Interviewer: One arginine on a strand of the target is held by both antibody chains at once. The target is a helix-turn-helix domain-containing protein from Ferrimicrobium, possibly just one domain: MTPTTPQTNPAPSDTIEAPPAGILLDIDEAATALRISRSRLFQLVSSGQLLSVKLGRRRLFRRADLEAFASALAPTPPAKGSRVRTSGSMR

The starting antibody Fv is: VH: QVQLVQSGAEVKKPGASVKVSCKASGYTFLDSTIHWVRQAPGQGLEWMGYISANFGIINYHQNFKDRVTMTRDTSISTAYMELSRLRSDDTAVYYCARRSTDYDDPNIFDPWGQGTTVTVSS VL: DIVMSQSPSSLSASVGDRVTITCKSSQSLYDELEDEIELAWYQQKPGKSPKLLIYWASNRASGVPDRFSGSGSGTDFTLTISSLQPEDFATYYCQQEYEGFTFGQGTKLEIK

Predicted starting complex, target first:
Amino acid sequence: MTPTTPQTNPAPSDTIEAPPAGILLDIDEAATALRISRSRLFQLVSSGQLLSVKLGRRRLFRRADLEAFASALAPTPPAKGSRVRTSGSMR
Amino acid sequence: QVQLVQSGAEVKKPGASVKVSCKASGYTFLDSTIHWVRQAPGQGLEWMGYISANFGIINYHQNFKDRVTMTRDTSISTAYMELSRLRSDDTAVYYCARRSTDYDDPNIFDPWGQGTTVTVSS
Amino acid sequence: DIVMSQSPSSLSASVGDRVTITCKSSQSLYDELEDEIELAWYQQKPGKSPKLLIYWASNRASGVPDRFSGSGSGTDFTLTISSLQPEDFATYYCQQEYEGFTFGQGTKLEIK
Repeated sequence: MTPTTPQTNPAPSDTIEAPPAGILLDIDEAATALRISRSRLFQLVSSGQLLSVKLGRRRLFRRADLEAFASALAPTPPAKGSRVRTSGSMR
Repeated sequence: QVQLVQSGAEVKKPGASVKVSCKASGYTFLDSTIHWVRQAPGQGLEWMGYISANFGIINYHQNFKDRVTMTRDTSISTAYMELSRLRSDDTAVYYCARRSTDYDDPNIFDPWGQGTTVTVSS
Repeated sequence: DIVMSQSPSSLSASVGDRVTITCKSSQSLYDELEDEIELAWYQQKPGKSPKLLIYWASNRASGVPDRFSGSGSGTDFTLTISSLQPEDFATYYCQQEYEGFTFGQGTKLEIK
């Protein structure tokens, strides 16, 4: 998966419009989006569980990497015992 | 010129709502978060929360989260703060401030809007 | 919330004086993700919006005279004005930007 895979459609070159929306979140935005503390965000970055980008002194997060992290979290097991082998019987 | 221009002064009765606007110009609005800070007469600065211009991510301070709504309209580079169920101790100057999310800028509060005076009285 | 305690609450000084304002946070403001100290200083004059002076504890903002300097680390921070000018009489605030964005209560600097 690459950060450039989703197609963004920049504004036509002849228009006087703001550039296309960015895909990078800062630390405060990323922590808020994940609903975690800044300290917890640091733990995820330093352990390699969450990818980030350093540009100069700034640490930024690609939206796709935040979404991939959230998607990889294990779902809460169901209240009943149905499908007990769901996580253990991958094809 | 990078600037934030806020809507004009408001006088409200207790129980009403107020909605303050903050129009940005001279920079890429989407590369920012817009913060709201208030200052009661003779008092210090109180951070209320922010909205991400690009993503619409919202972080409210716990003291305001049940009464404040922050929104933005990216087509006109404008952020809004609405405070409901107003009380007399909500009388204050309400500021918006930009915090840049662009990688070339330090992530600082600059500029600030000129402030909007909201007076809540019977 | 991270609590920011400024000292003093007010002071009187003369033009040419050196003044120091302190700010203490309830926890470290060092940010391992960016290797920066998330502390800023603002100046506010009556009827005006706050103006940024110092960011990352010690960096002067654009257009700020070099008589303003910030220092400190961990939880203890200072703002120093090396030779007070007439336009420096104002209220000064520290602000943490580590978790939330809370301000100190302010320090009013008055002409003596």

What surrounds that arginine?

Designer: Target Arg58 belongs to a basic stretch with Arg57 and Arg59. The target's helices add Arg38, the acidic Asp28 and Glu29, and a hydrophobic patch around Phe42. All structures and outcomes here are computed, not measured. Binder residues are marked VH or VL and numbered sequentially along each chain.

Interviewer: What does VL Glu34Trp do in CDR-L1?

Designer: It is a large predicted loss. The glutamate forms a salt bridge with target Arg58 and a hydrogen bond to the Arg59 backbone. Tryptophan removes the charge and adds bulk, either of which may matter, but the mutant cannot be placed reliably.

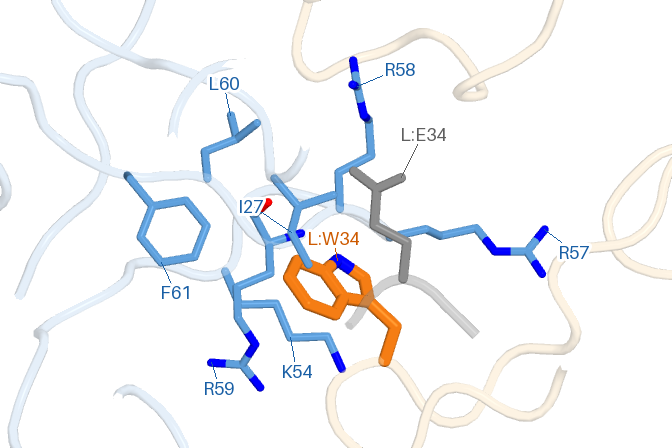
VL Glu34Trp beside target Arg58 and Arg59, with the old side chain gray, the new one orange and target residues blue. Each close-up shows one of several predicted models, with close polar atoms joined by dashes; the text counts only contacts that most of the models share.

Interviewer: And VH Ser52Arg, in CDR-H2?

Designer: It ranks far lower than the start. Serine sits against target Glu29 and hydrogen-bonds to it. Arginine offers a complementary charge but probably lacks room; no dependable structure emerges to confirm that.

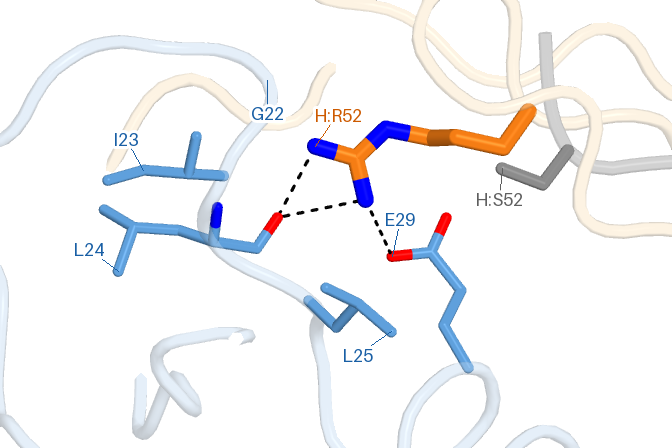
VH Ser52Arg near target Leu25 and Glu29.

Interviewer: What about VH Ile58Leu/VL Glu34Trp?

Designer: This mutant is expected to be a much weaker binder, and its position on the target is uncertain. The CDR-H2 isoleucine only grazes target Thr32, while the tryptophan causes a large loss alone and is the likely cause. The start remains the running best.

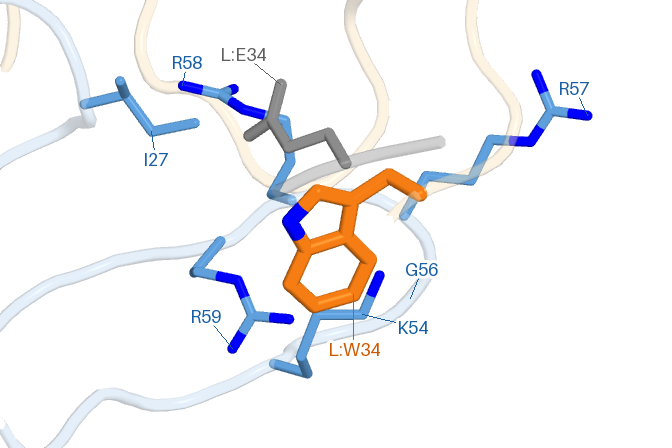
VL Glu34Trp overlaid on the earlier complex, near target Arg57, Arg58 and Arg59.

Interviewer: How does VH Asn54Arg fare?

Designer: It ranks higher and becomes the running best. In CDR-H2, asparagine's hydrogen bond to the target Gly22 backbone gives way to arginine packing against Ala21 and Gly22. No salt bridge appears, so the benefit may come from a long side chain lying along this loop of small residues.

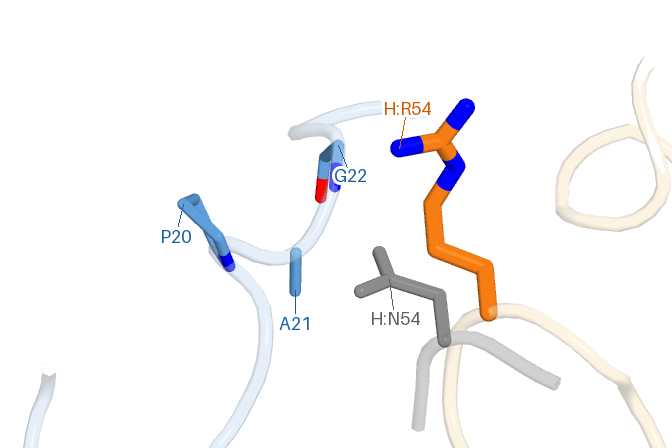
VH Asn54Arg beside target Pro20, Ala21 and Gly22.

Interviewer: What happens with VL Leu33Phe?

Designer: The modelled interface deteriorates. This CDR-L1 leucine nestles among target Ile27, Leu41, Phe42, Val45 and Arg59, and its backbone hydrogen-bonds to Arg59. Phenylalanine keeps those neighbours and reaches target Phe61, but loses the hydrogen bond. The larger ring may push the backbone out of position.

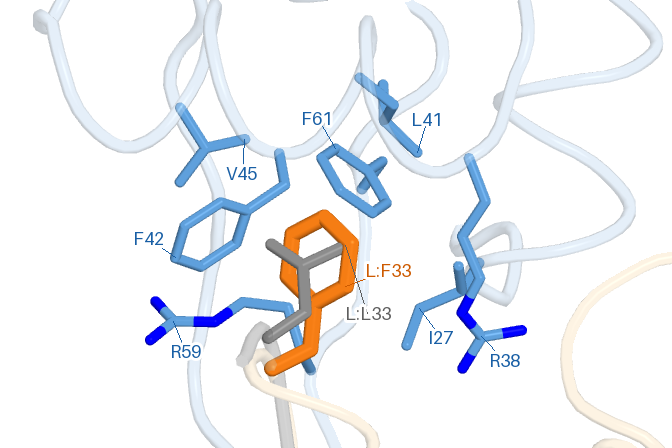
VL Leu33Phe among target Ile27, Phe42, Arg59 and Phe61.

Interviewer: And VH Asn107Ile, in CDR-H3?

Designer: It is predicted to impair binding. Both side chains rest against target Arg58. Elsewhere, VL Glu34 gains salt bridges to target Lys54 and Arg59, while VL Leu33 loses touch with target Ile27 and Leu41. The added polar contacts may not repay the poorer hydrophobic fit.

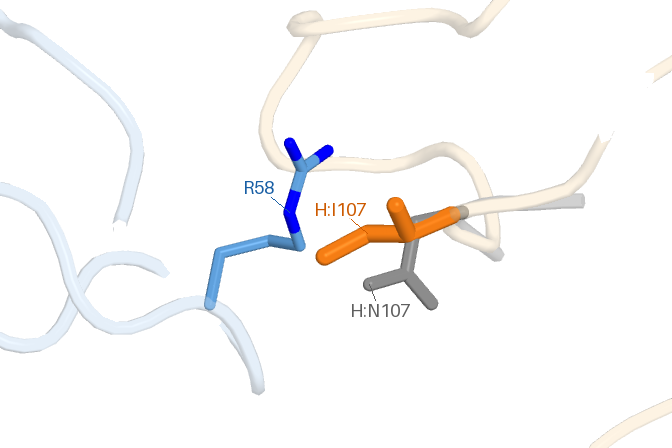
VH Asn107Ile next to target Arg58.

Interviewer: What comes of VL Leu33Asp/Tyr98Asp?

Designer: A large predicted loss, with no trustworthy arrangement of the complex. One mutation puts a charge where leucine fills the hydrophobic patch; the other removes a CDR-L3 ring lying against target Arg38. Burying a charge is generally costly, but the two effects cannot be separated.

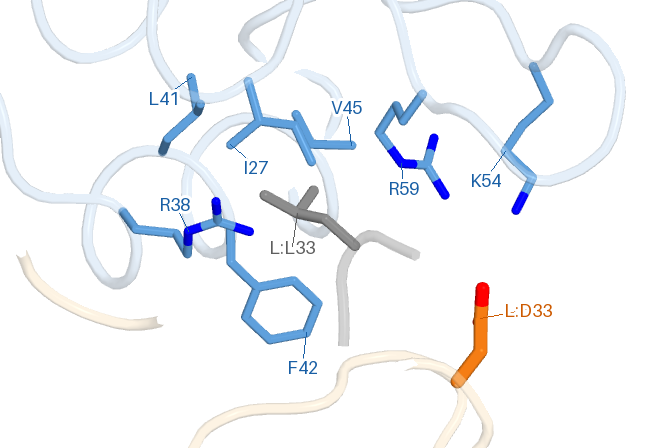
VL Leu33Asp overlaid on the earlier complex, near target Ile27, Leu41, Phe42 and Val45.

Interviewer: How about VH Arg54Ser/VH Phe55Asp/VL Asp31Asn?

Designer: That ranks lower than the running best. Serine hardly reaches target Gly22. VH Phe55 trades its packing against target Leu24, Leu25, Glu29 and Arg63 for an aspartate salt bridge to Arg63. In CDR-L1, the salt bridge to target Arg38 disappears, and asparagine touches Phe42 instead. The binder also shifts, and no single mutation can be blamed.

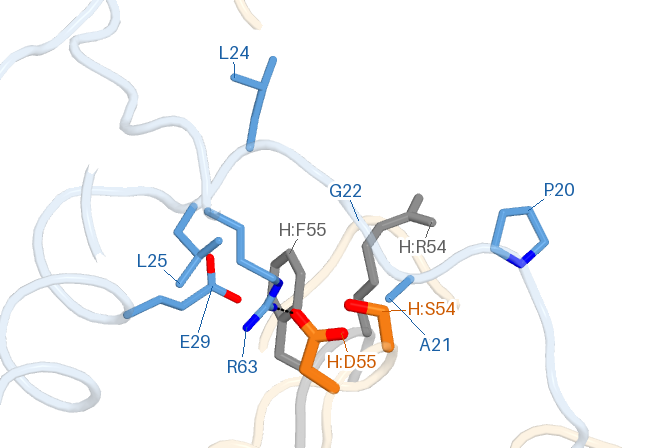
VH Arg54Ser/Phe55Asp near target Gly22, Leu24, Leu25 and Arg63.

Interviewer: And VH Thr33Asp/VL Glu36Arg/VL Glu99Asp?

Designer: It ranks far lower, leaving the new contacts unclear. Originally, the CDR-H1 threonine touches target Glu29, VL Glu36 pairs with target Arg57, and VL Glu99 meets target Ser37 and the Arg38 backbone. The first two mutations would bring like charges together and the third shortens the reach, so any could contribute.

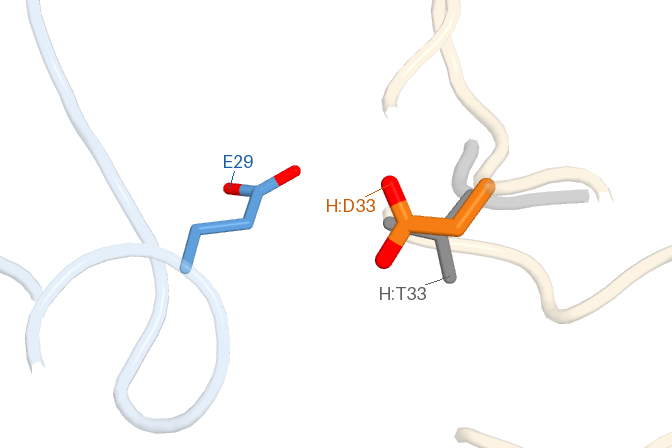
VH Thr33Asp beside target Glu29.

Interviewer: What does VH Tyr103Leu do?

Designer: It is expected to give a weaker binder. The CDR-H3 tyrosine lies against target Leu55 and Arg58; leucine keeps Leu55 but exchanges Arg58 for Leu60. The binder moves, and VH Arg99 loses its salt bridge to target Asp28. Aromatic rings pack well against arginine, so this one may help set the orientation.

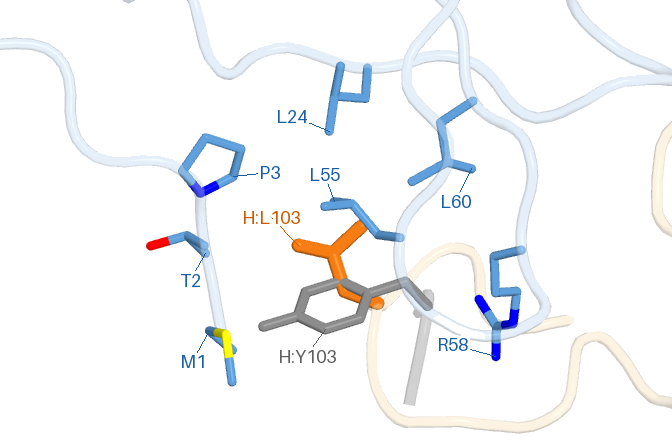
VH Tyr103Leu near target Leu55, Arg58 and Leu60.

Interviewer: What about VL Glu32Gln/Glu38Leu?

Designer: The modelled interface improves, and both CDR-L1 mutations join the running best. Glutamine keeps glutamate's contact with target Phe42, while leucine replaces a salt bridge to target Arg38 with packing. Less charge beside the hydrophobic patch may make shedding water easier, though neither mutation is seen alone.

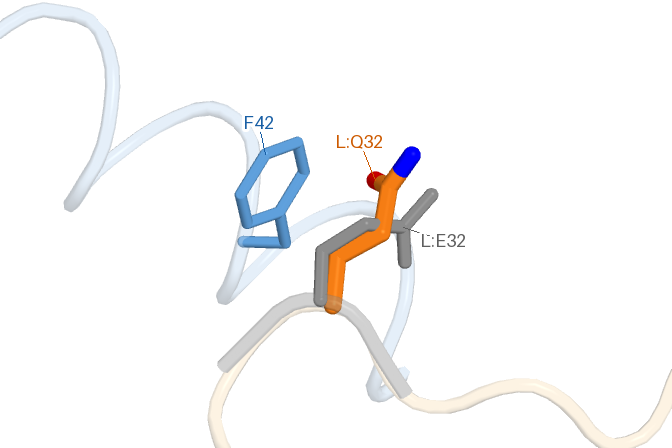
VL Glu32Gln beside target Phe42.

Interviewer: How does VH Thr101Lys/VL Leu33Trp/VL Leu38Tyr compare?

Designer: It is a predicted loss. In CDR-H3, threonine only brushes target Asp26 and Glu29, whereas lysine forms a salt bridge with Glu29 and bonds to the Leu24 backbone. Tyrosine still meets target Arg38. Tryptophan loses target Ile27 and Leu41, and its backbone bond moves from Arg59 to Lys54. That echoes the phenylalanine mutant, although the cause is not isolated.

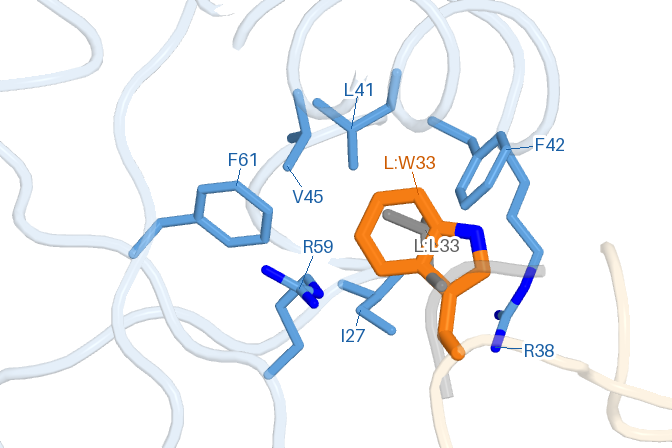
VL Leu33Trp among target Ile27, Leu41, Phe42, Val45 and Arg59.

Interviewer: And VH Arg99Tyr?

Designer: This mutation is predicted to impair binding. The CDR-H3 arginine forms a salt bridge with target Asp28, which tyrosine scarcely reaches, and VH Tyr50 stops packing against that aspartate too. This acidic spot seems to favor a positive partner.

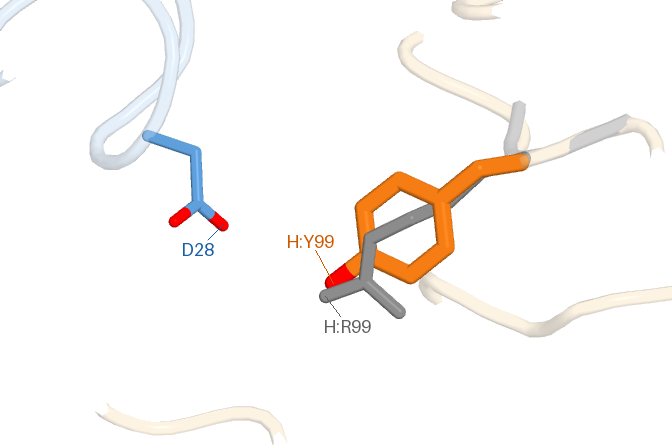
VH Arg99Tyr near target Asp28, with the earlier binder overlaid on the new complex.

Interviewer: What happens with VH Asp102Tyr?

Designer: The ranking is essentially unchanged, so the running best stays. This CDR-H3 position hydrogen-bonds to target Arg58 through its backbone in both versions, which probably explains why such different side chains are tolerated.

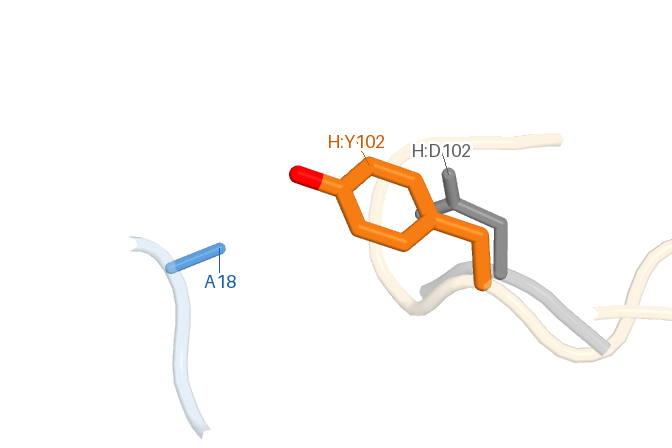
VH Asp102Tyr near target Ala18.

Interviewer: And VH Asp102Tyr/VH Asp104Gly/VL Asn59Thr?

Designer: It is a predicted gain, and all three mutations are kept. The tyrosine preserves the backbone bond to target Arg58. The other two positions, in CDR-H3 and CDR-L2, make no lasting target contact before or after. VH Ser100 gains a backbone bond to target Arg58, perhaps because glycine lets the loop adjust. That bond also appears in the lower-ranked VH Asn107Ile mutant, however, so contacts do not fully explain the gain.

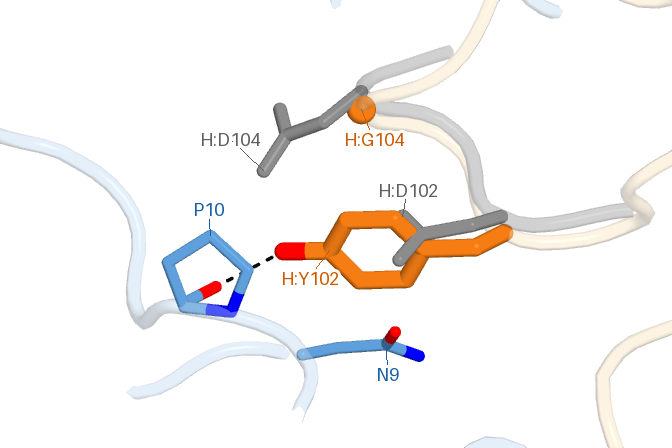
VH Asp102Tyr/Asp104Gly near target Asn9 and Pro10, with the earlier binder overlaid on the new complex.

Interviewer: Which design ranks highest overall?

Designer: That one, carrying VH Asn54Arg/Asp102Tyr/Asp104Gly and VL Glu32Gln/Glu38Leu/Asn59Thr. It ranks far higher than the start, with moderate confidence in its modelled interface. Its sequence is: VH: QVQLVQSGAEVKKPGASVKVSCKASGYTFLDSTIHWVRQAPGQGLEWMGYISARFGIINYHQNFKDRVTMTRDTSISTAYMELSRLRSDDTAVYYCARRSTYYGDPNIFDPWGQGTTVTVSS VL: DIVMSQSPSSLSASVGDRVTITCKSSQSLYDQLEDEILLAWYQQKPGKSPKLLIYWASTRASGVPDRFSGSGSGTDFTLTISSLQPEDFATYYCQQEYEGFTFGQGTKLEIK

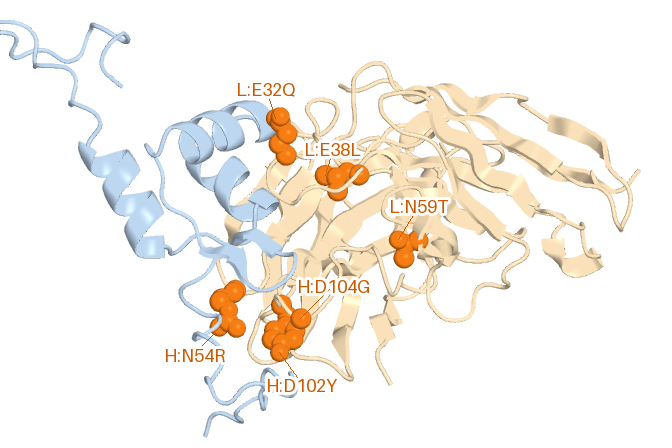
The final complex, with the target pale blue, the binder pale orange and side chains that differ from the start as orange spheres.

Interviewer: So what does this target want from a binder?

Designer: The predictions favor leucine at VL 33, filling the hydrophobic patch while keeping its backbone bond to target Arg59. Around target Arg58, they favor glutamate at VL 34, an aromatic ring at VH 103, asparagine over isoleucine at VH 107, and hydrogen bonds from the CDR-H3 backbone. Target Asp28 suits arginine at VH 99, Glu29 a small hydrogen-bonding residue at VH 52, and the Ala21 loop a long side chain at VH 54.

With evidence only from combined mutations, the predictions also favor acids at VL 31 and 36, rings at VH 55 and VL 98, and neutral residues at VL 32 and 38. They argue against extra bulk at VL 33, VL 34 and VH 52, and probably against charge in the hydrophobic patch or like charges face to face. A new salt bridge does not ensure a predicted gain here, especially when existing packing is lost along with it.